Client: The target is antibiotic biosynthesis monooxygenase from Microbacterium sp. JB110.

Target sequence: MLAITTRRPSSLAGCATRRDAAMADHGTAGVLTAVVTMTVKPDREEDYLAFVTGVMETVHREEPDVLLYVMHRHPQLPHTFVWVERYASRAALEAHSGSVHMAAAFQELPQFLTAPPEILELEQSLPA

Starting nanobody, numbered sequentially: EVQLVESGGGLVQAGGSLRLSCVASGITGERINAAWYRQPPGNERDWVATIIGQYKLNADSVKGRFTVSRDNAKNTLYLQMNSLEPEDTATYYCWDSDSKIWGQGTLVTVSS

This is the structural model for those sequences.
Amino acid sequence: MLAITTRRPSSLAGCATRRDAAMADHGTAGVLTAVVTMTVKPDREEDYLAFVTGVMETVHREEPDVLLYVMHRHPQLPHTFVWVERYASRAALEAHSGSVHMAAAFQELPQFLTAPPEILELEQSLPA
Amino acid sequence: EVQLVESGGGLVQAGGSLRLSCVASGITGERINAAWYRQPPGNERDWVATIIGQYKLNADSVKGRFTVSRDNAKNTLYLQMNSLEPEDTATYYCWDSDSKIWGQGTLVTVSS
């Protein structure tokens, strides 16, 4: 759902020494990825899905520097959803996390959850 | 090498307040990334509250009564607990999601 800068991801500096400039110049420098896992109350799953659909639509409409904002059902764990989010820059992530619509969303989100959201923030350092 | 130390628990009358602290050491990030859980006697450990960036999230059972906060300069996470009820009796734990380390816990007993 929401990616927040709680810690920096590790770099692959030793791995990329020969080709760093060429690969970074492909437009991947500064792009951030967040993987957010949400564990939802079983009896609130439909309400959660309706709620986060609205959040997703608002992000797609209002935040052009959010490059990807998509939810997946976990393939093994019940009532568990995984968001993959990509931001063009640290500034894009900060604009997203500081927006009025995300503040409103975070006020409502806990009613659906059995655990805190788990957030893994990643910095893309090599092209896909 | 990450360590979390909770404090501030004790015996309090129903309707009372307590403030818990969780002091972190050995963390590798720029700020403490921790959450509060509690384990009532004879029960499983339940989520209570967490901070994600600037947002404070509370489980439904404590919404409006508990407030989580953070002092990054002291690497400390706080839990202000107001309007305590006997059902809040539990050992309260701090959890660091980055290192997967629990603190030792601090006991809160709320008497009727």

Consultant: The structures and binding effects here are model predictions, so experiments might show something different.

Client: What does Y55R do? The binder's Y55, in CDR2, hydrogen-bonds to the backbone of target S97 and packs against S97, A103 and F106.

Consultant: Computed binding goes down, so the starting design remains the running best. The pose shifts, and arginine keeps the hydrogen bond and the A103 and F106 contacts but stops packing against S97. A flexible, charged side chain may suit this largely nonpolar patch less well than a ring.

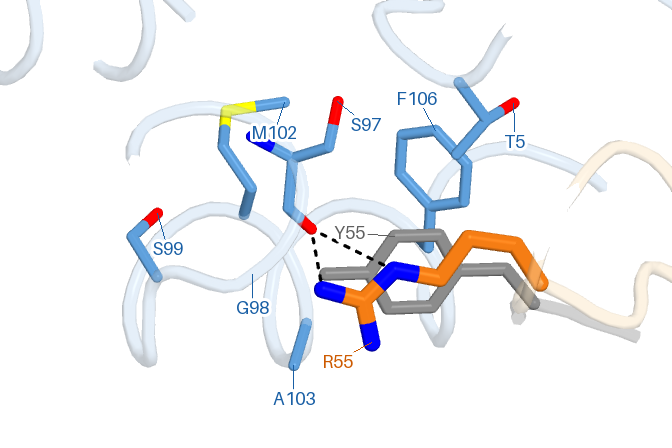
Y55R near target S97, A103 and F106, with the old side chain gray, the new one orange and target residues blue. In every panel, a dashed line is a polar contact in that particular model; the text counts only contacts that most of the models share.

Client: What about N33S in CDR1, where the asparagine has no steady contact with the target?

Consultant: The prediction is about level, and the mutation is not kept. Serine makes no lasting contact either. The neighboring binder residue I32 picks up target I119 and E121, without apparent benefit.

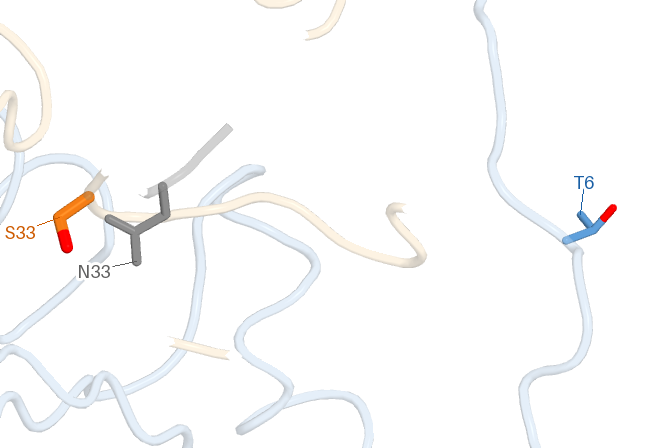
N33S, shown with target T6.

Client: The binder's L57, in CDR2, rests against target F106, P110 and P117. How does L57P fare?

Consultant: It comes out far behind in the prediction and is dropped. No reliable binding pose emerges. Proline probably cannot fill the leucine's nonpolar space, and its ring may also distort the binder's backbone.

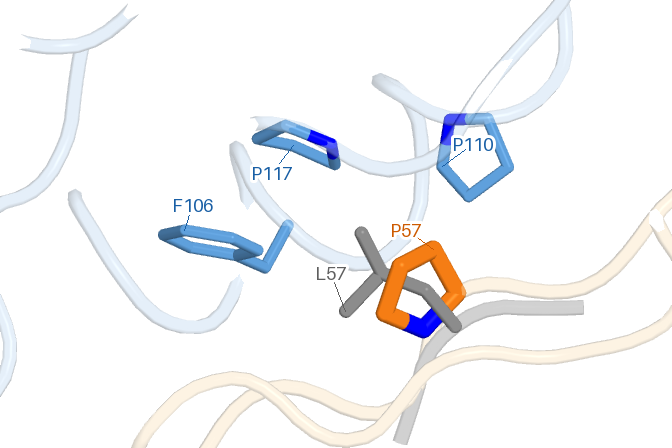
L57P laid onto the earlier design's pose, with target F106, P110 and P117.

Client: And Y55H, replacing the tyrosine that touches target S97, A103 and F106?

Consultant: This mutation is expected to enhance affinity, and the variant becomes the running best. Histidine keeps the hydrogen bond to the S97 backbone and packs against A103 and F106. The pose shifts, and the binder's framework W47 gains target P110. Arginine makes the same direct contacts, so those alone don't explain the difference. A compact ring may simply let the surfaces settle together better.

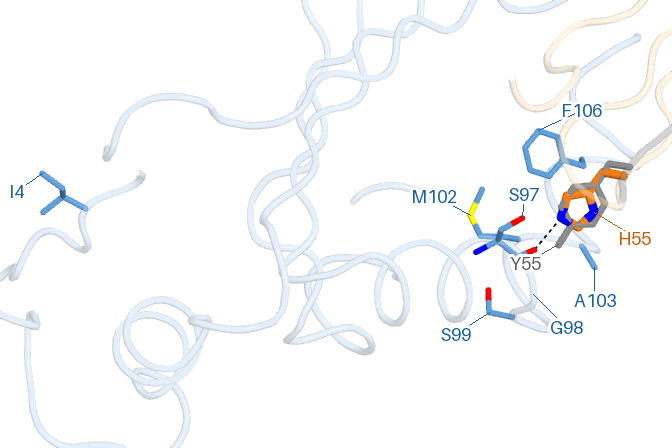
Y55H among target S97, M102, A103 and F106.

Client: With H55 in place, what does G53Y do? This CDR2 glycine has no steady target contact.

Consultant: Computed binding goes up, making the variant with both mutations the running best. Tyrosine packs against target L93, S97 and I119 and hydrogen-bonds to E121, while the binder's D60 loses a contact with Q111. The ring likely fills space that glycine leaves empty, covering nonpolar surface and bringing a hydroxyl within reach of the glutamate.

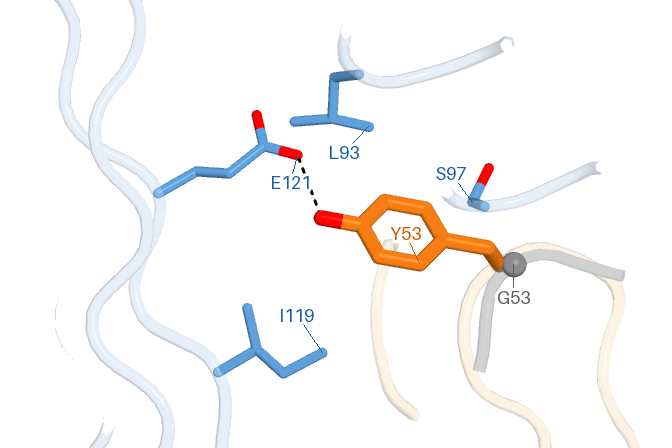
G53Y with target L93, S97, I119 and E121.

Client: What happens with D98Y in CDR3? The aspartate makes no regular contact with the target.

Consultant: Computed binding is essentially unchanged, so D98 stays. The tyrosine does reach target L120, but that contact may be too peripheral to matter.

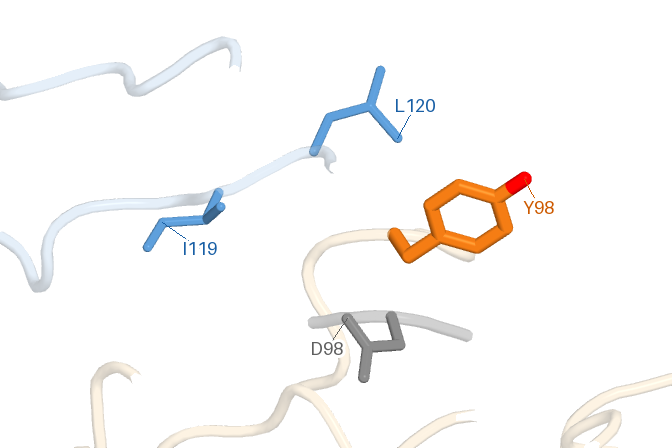
D98Y beside target I119 and L120.

Client: The binder's T50, in CDR2, packs against target P116. What comes of T50L?

Consultant: It finishes roughly even in the prediction and is not carried forward. Leucine still touches P116, but the pose moves. Binder Y37 gains target A115, Y53 gains F106, and D46 forms a salt bridge with K41. Meanwhile, binder W47 loses A115 and P116, and I52 loses P117. The larger side chain seems to trade one set of contacts for another of similar worth.

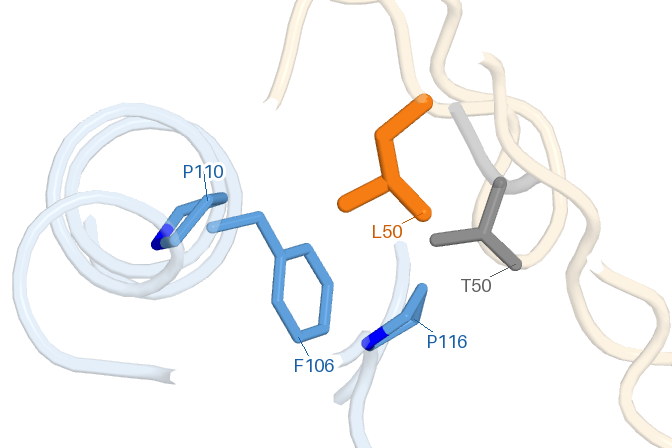
T50L with target F106, P110 and P116.

Client: How about S97Q, at the binder's own S97 in CDR3, which has no steady target contact?

Consultant: No real change in affinity is expected, and the serine stays. Glutamine is long enough to lie against target E118, though touching a charged side chain without a steady hydrogen bond probably offers little.

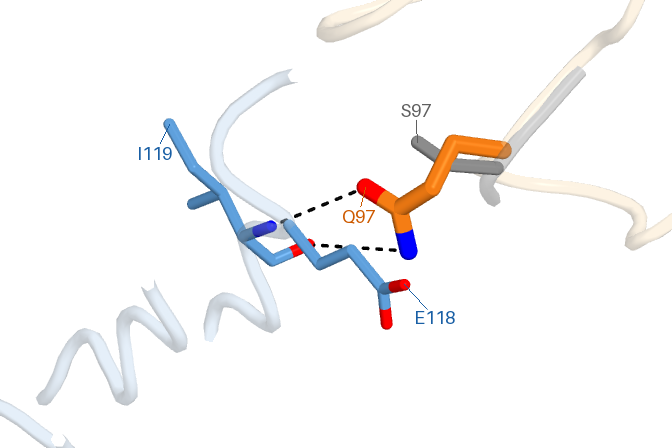
Binder S97Q near target E118 and I119.

Client: In CDR2, the binder's N58 only grazes target P110. What is the effect of N58Y?

Consultant: It is expected to reduce affinity and is set aside. Tyrosine still only brushes P110. Elsewhere, binder Q54 gains a hydrogen bond to target S97, but framework D60 loses its salt bridge with target K41. Losing that charge pair may outweigh the gain, since the added bulk finds little to pack against.

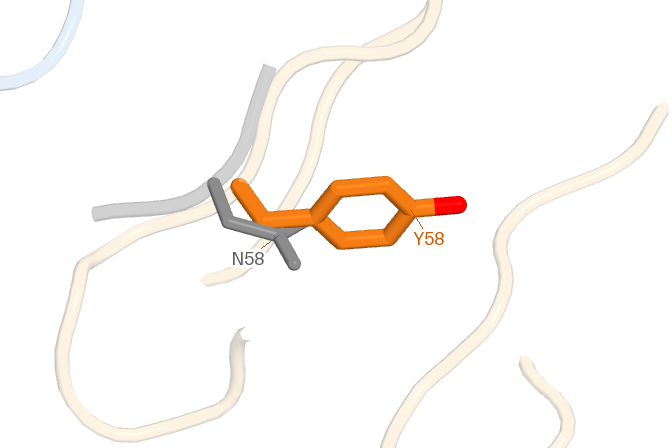
N58Y, with no target residue close enough to be drawn.

Client: What about Y53V? The binder's tyrosine covers target L93, S97 and I119 and hydrogen-bonds to E121.

Consultant: Computed binding goes down sharply, so Y53 stays. The pose shifts, leaving valine against target I4 and S97, without the L93, I119 or E121 interactions. It is probably too short to span the site, and its side chain cannot hydrogen-bond.

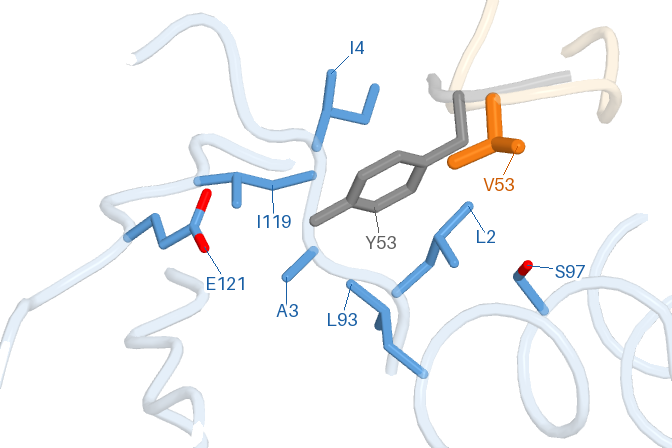
Y53V with target I4, L93, S97, I119 and E121.

Client: And G29P, at a CDR1 glycine that makes no sustained contact with the target?

Consultant: The prediction hardly moves, and the running best is unchanged. Proline also stays clear of the target, so any stiffening of the loop here seems to matter little.

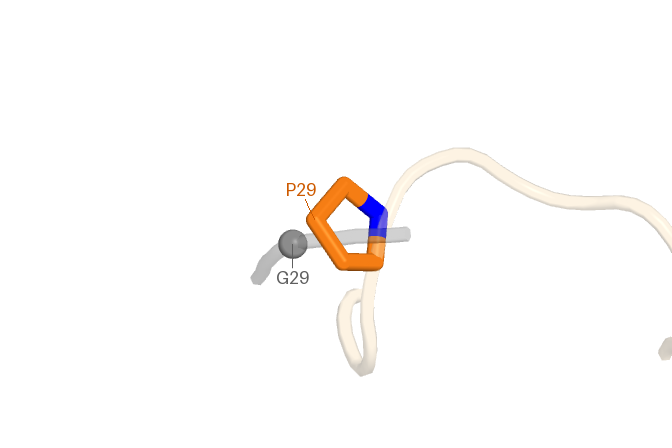
G29P, with no target residue near enough to show.

Client: The binder's W95, in CDR3, also lacks a steady target contact. How does W95A do?

Consultant: It comes out about even in the prediction and is not adopted. Alanine makes no steady contact, although binder A35 now touches target P116. The large ring appears unnecessary for the modelled interface, which does not tell us whether it helps the nanobody fold.

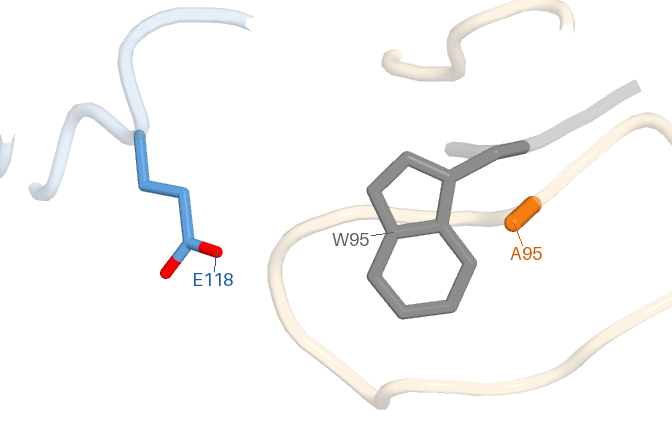
W95A, shown with target E118.

Client: What does Y53I do to the position where tyrosine meets target L93, S97, I119 and E121?

Consultant: This variant falls far behind in the prediction, and the tyrosine is retained. Isoleucine touches only S97. Together with valine, it suggests that being hydrophobic is not enough here. Both branch close to the backbone and lack tyrosine's reach, ring and hydroxyl, and these variants cannot separate those features.

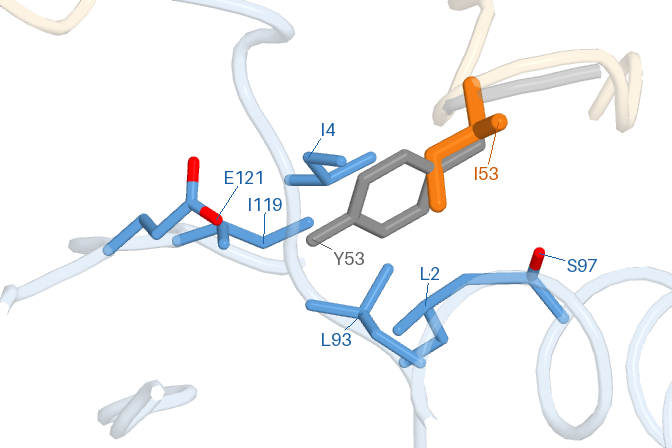
Y53I with target L93, S97, I119 and E121.

Client: In the running best, the binder's N33 just brushes target I119. What about N33Q?

Consultant: Computed binding stays about the same, so N33 remains. The longer glutamine hydrogen-bonds to the backbone of target P117 and I119 and packs against E118, while binder Q54 gains a hydrogen bond to target S97. The contacts don't explain the flat result, though new hydrogen bonds may only replace ones made with water.

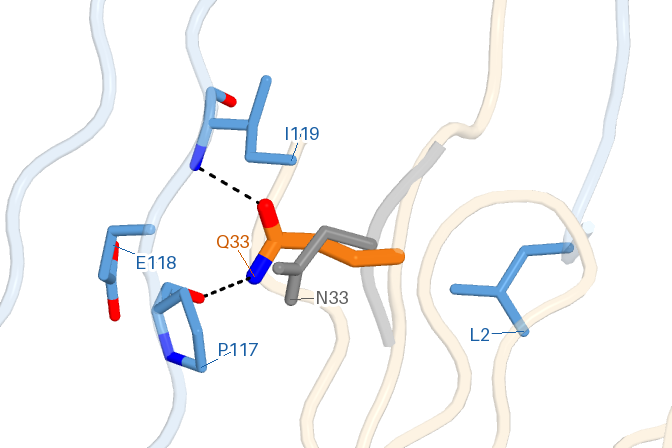
N33Q alongside target P117, E118 and I119.

Client: The binder's I32, in CDR1, lies against target I119 and E121. How does I32L turn out?

Consultant: Affinity is expected to be much the same, and the mutation is not kept. The pose shifts and leucine has no steady target contact, which suggests that the isoleucine's packing contributes little.

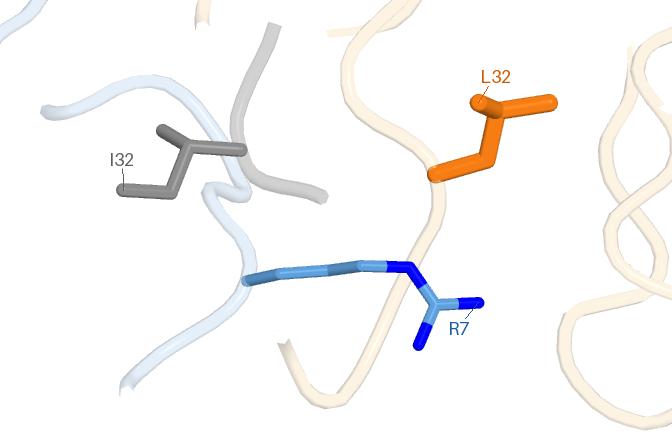
I32L near target R7, with the old binder laid onto the new pose.

Client: And L57G, removing the side chain that sits against target F106, P110 and P117?

Consultant: It is expected to reduce affinity greatly, so L57 stays. As with proline, the prediction finds no dependable pose. One residue stiffens the backbone and the other loosens it, so the likeliest shared cause is the loss of leucine's nonpolar packing.

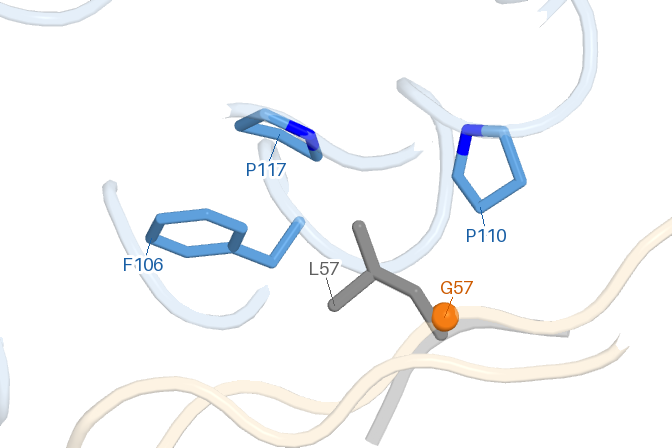
L57G laid onto the earlier design's pose, with target F106, P110 and P117.

Client: Which design is best overall?

Consultant: The one carrying Y55H and G53Y. It comes out far ahead of the starting design in the prediction, with moderate confidence in the modelled interface.

Its sequence is: EVQLVESGGGLVQAGGSLRLSCVASGITGERINAAWYRQPPGNERDWVATIIYQHKLNADSVKGRFTVSRDNAKNTLYLQMNSLEPEDTATYYCWDSDSKIWGQGTLVTVSS

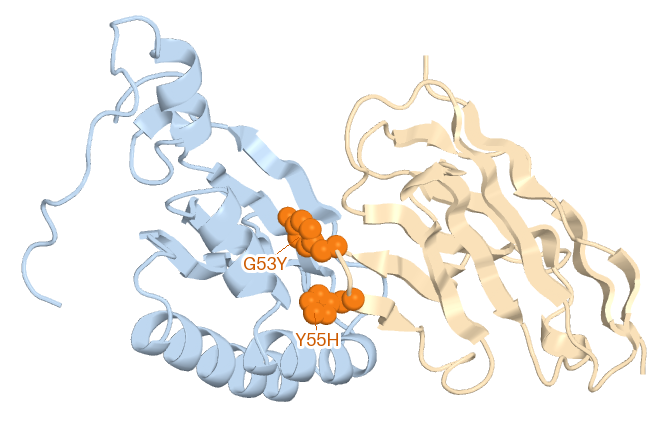
The whole final complex, with the target pale blue, the binder pale orange and the side chains that differ from the start as orange spheres.

Client: What does this target want from a binder?

Consultant: The predictions favor an interface built around CDR2. At binder position 57, they favor a nonpolar side chain like leucine, filling the space between target F106, P110 and P117. At 53, they favor tyrosine, which spans target L93, S97 and I119 and hydrogen-bonds to E121. At 55, histidine does best of the residues tried, packing against A103 and F106 while bonding to the S97 backbone.

Around that core, binder Y37, W47, T50 and I52 cover the target's proline-rich loop and the nearby I119. Binder Q54 also bonds to the target's S97 backbone, while D60 and K100 pair with target K41 and E118. Of these supporting positions, only 50 is varied, so their individual worth is uncertain.

The predictions argue against proline or glycine at 57, valine or isoleucine at 53, arginine at 55 and tyrosine at 58. The mutations tried in CDR1 and CDR3 leave computed binding about level even when they add contacts, so the priority is side chains that fit the nonpolar patches facing CDR2 and meet the polar groups beside them.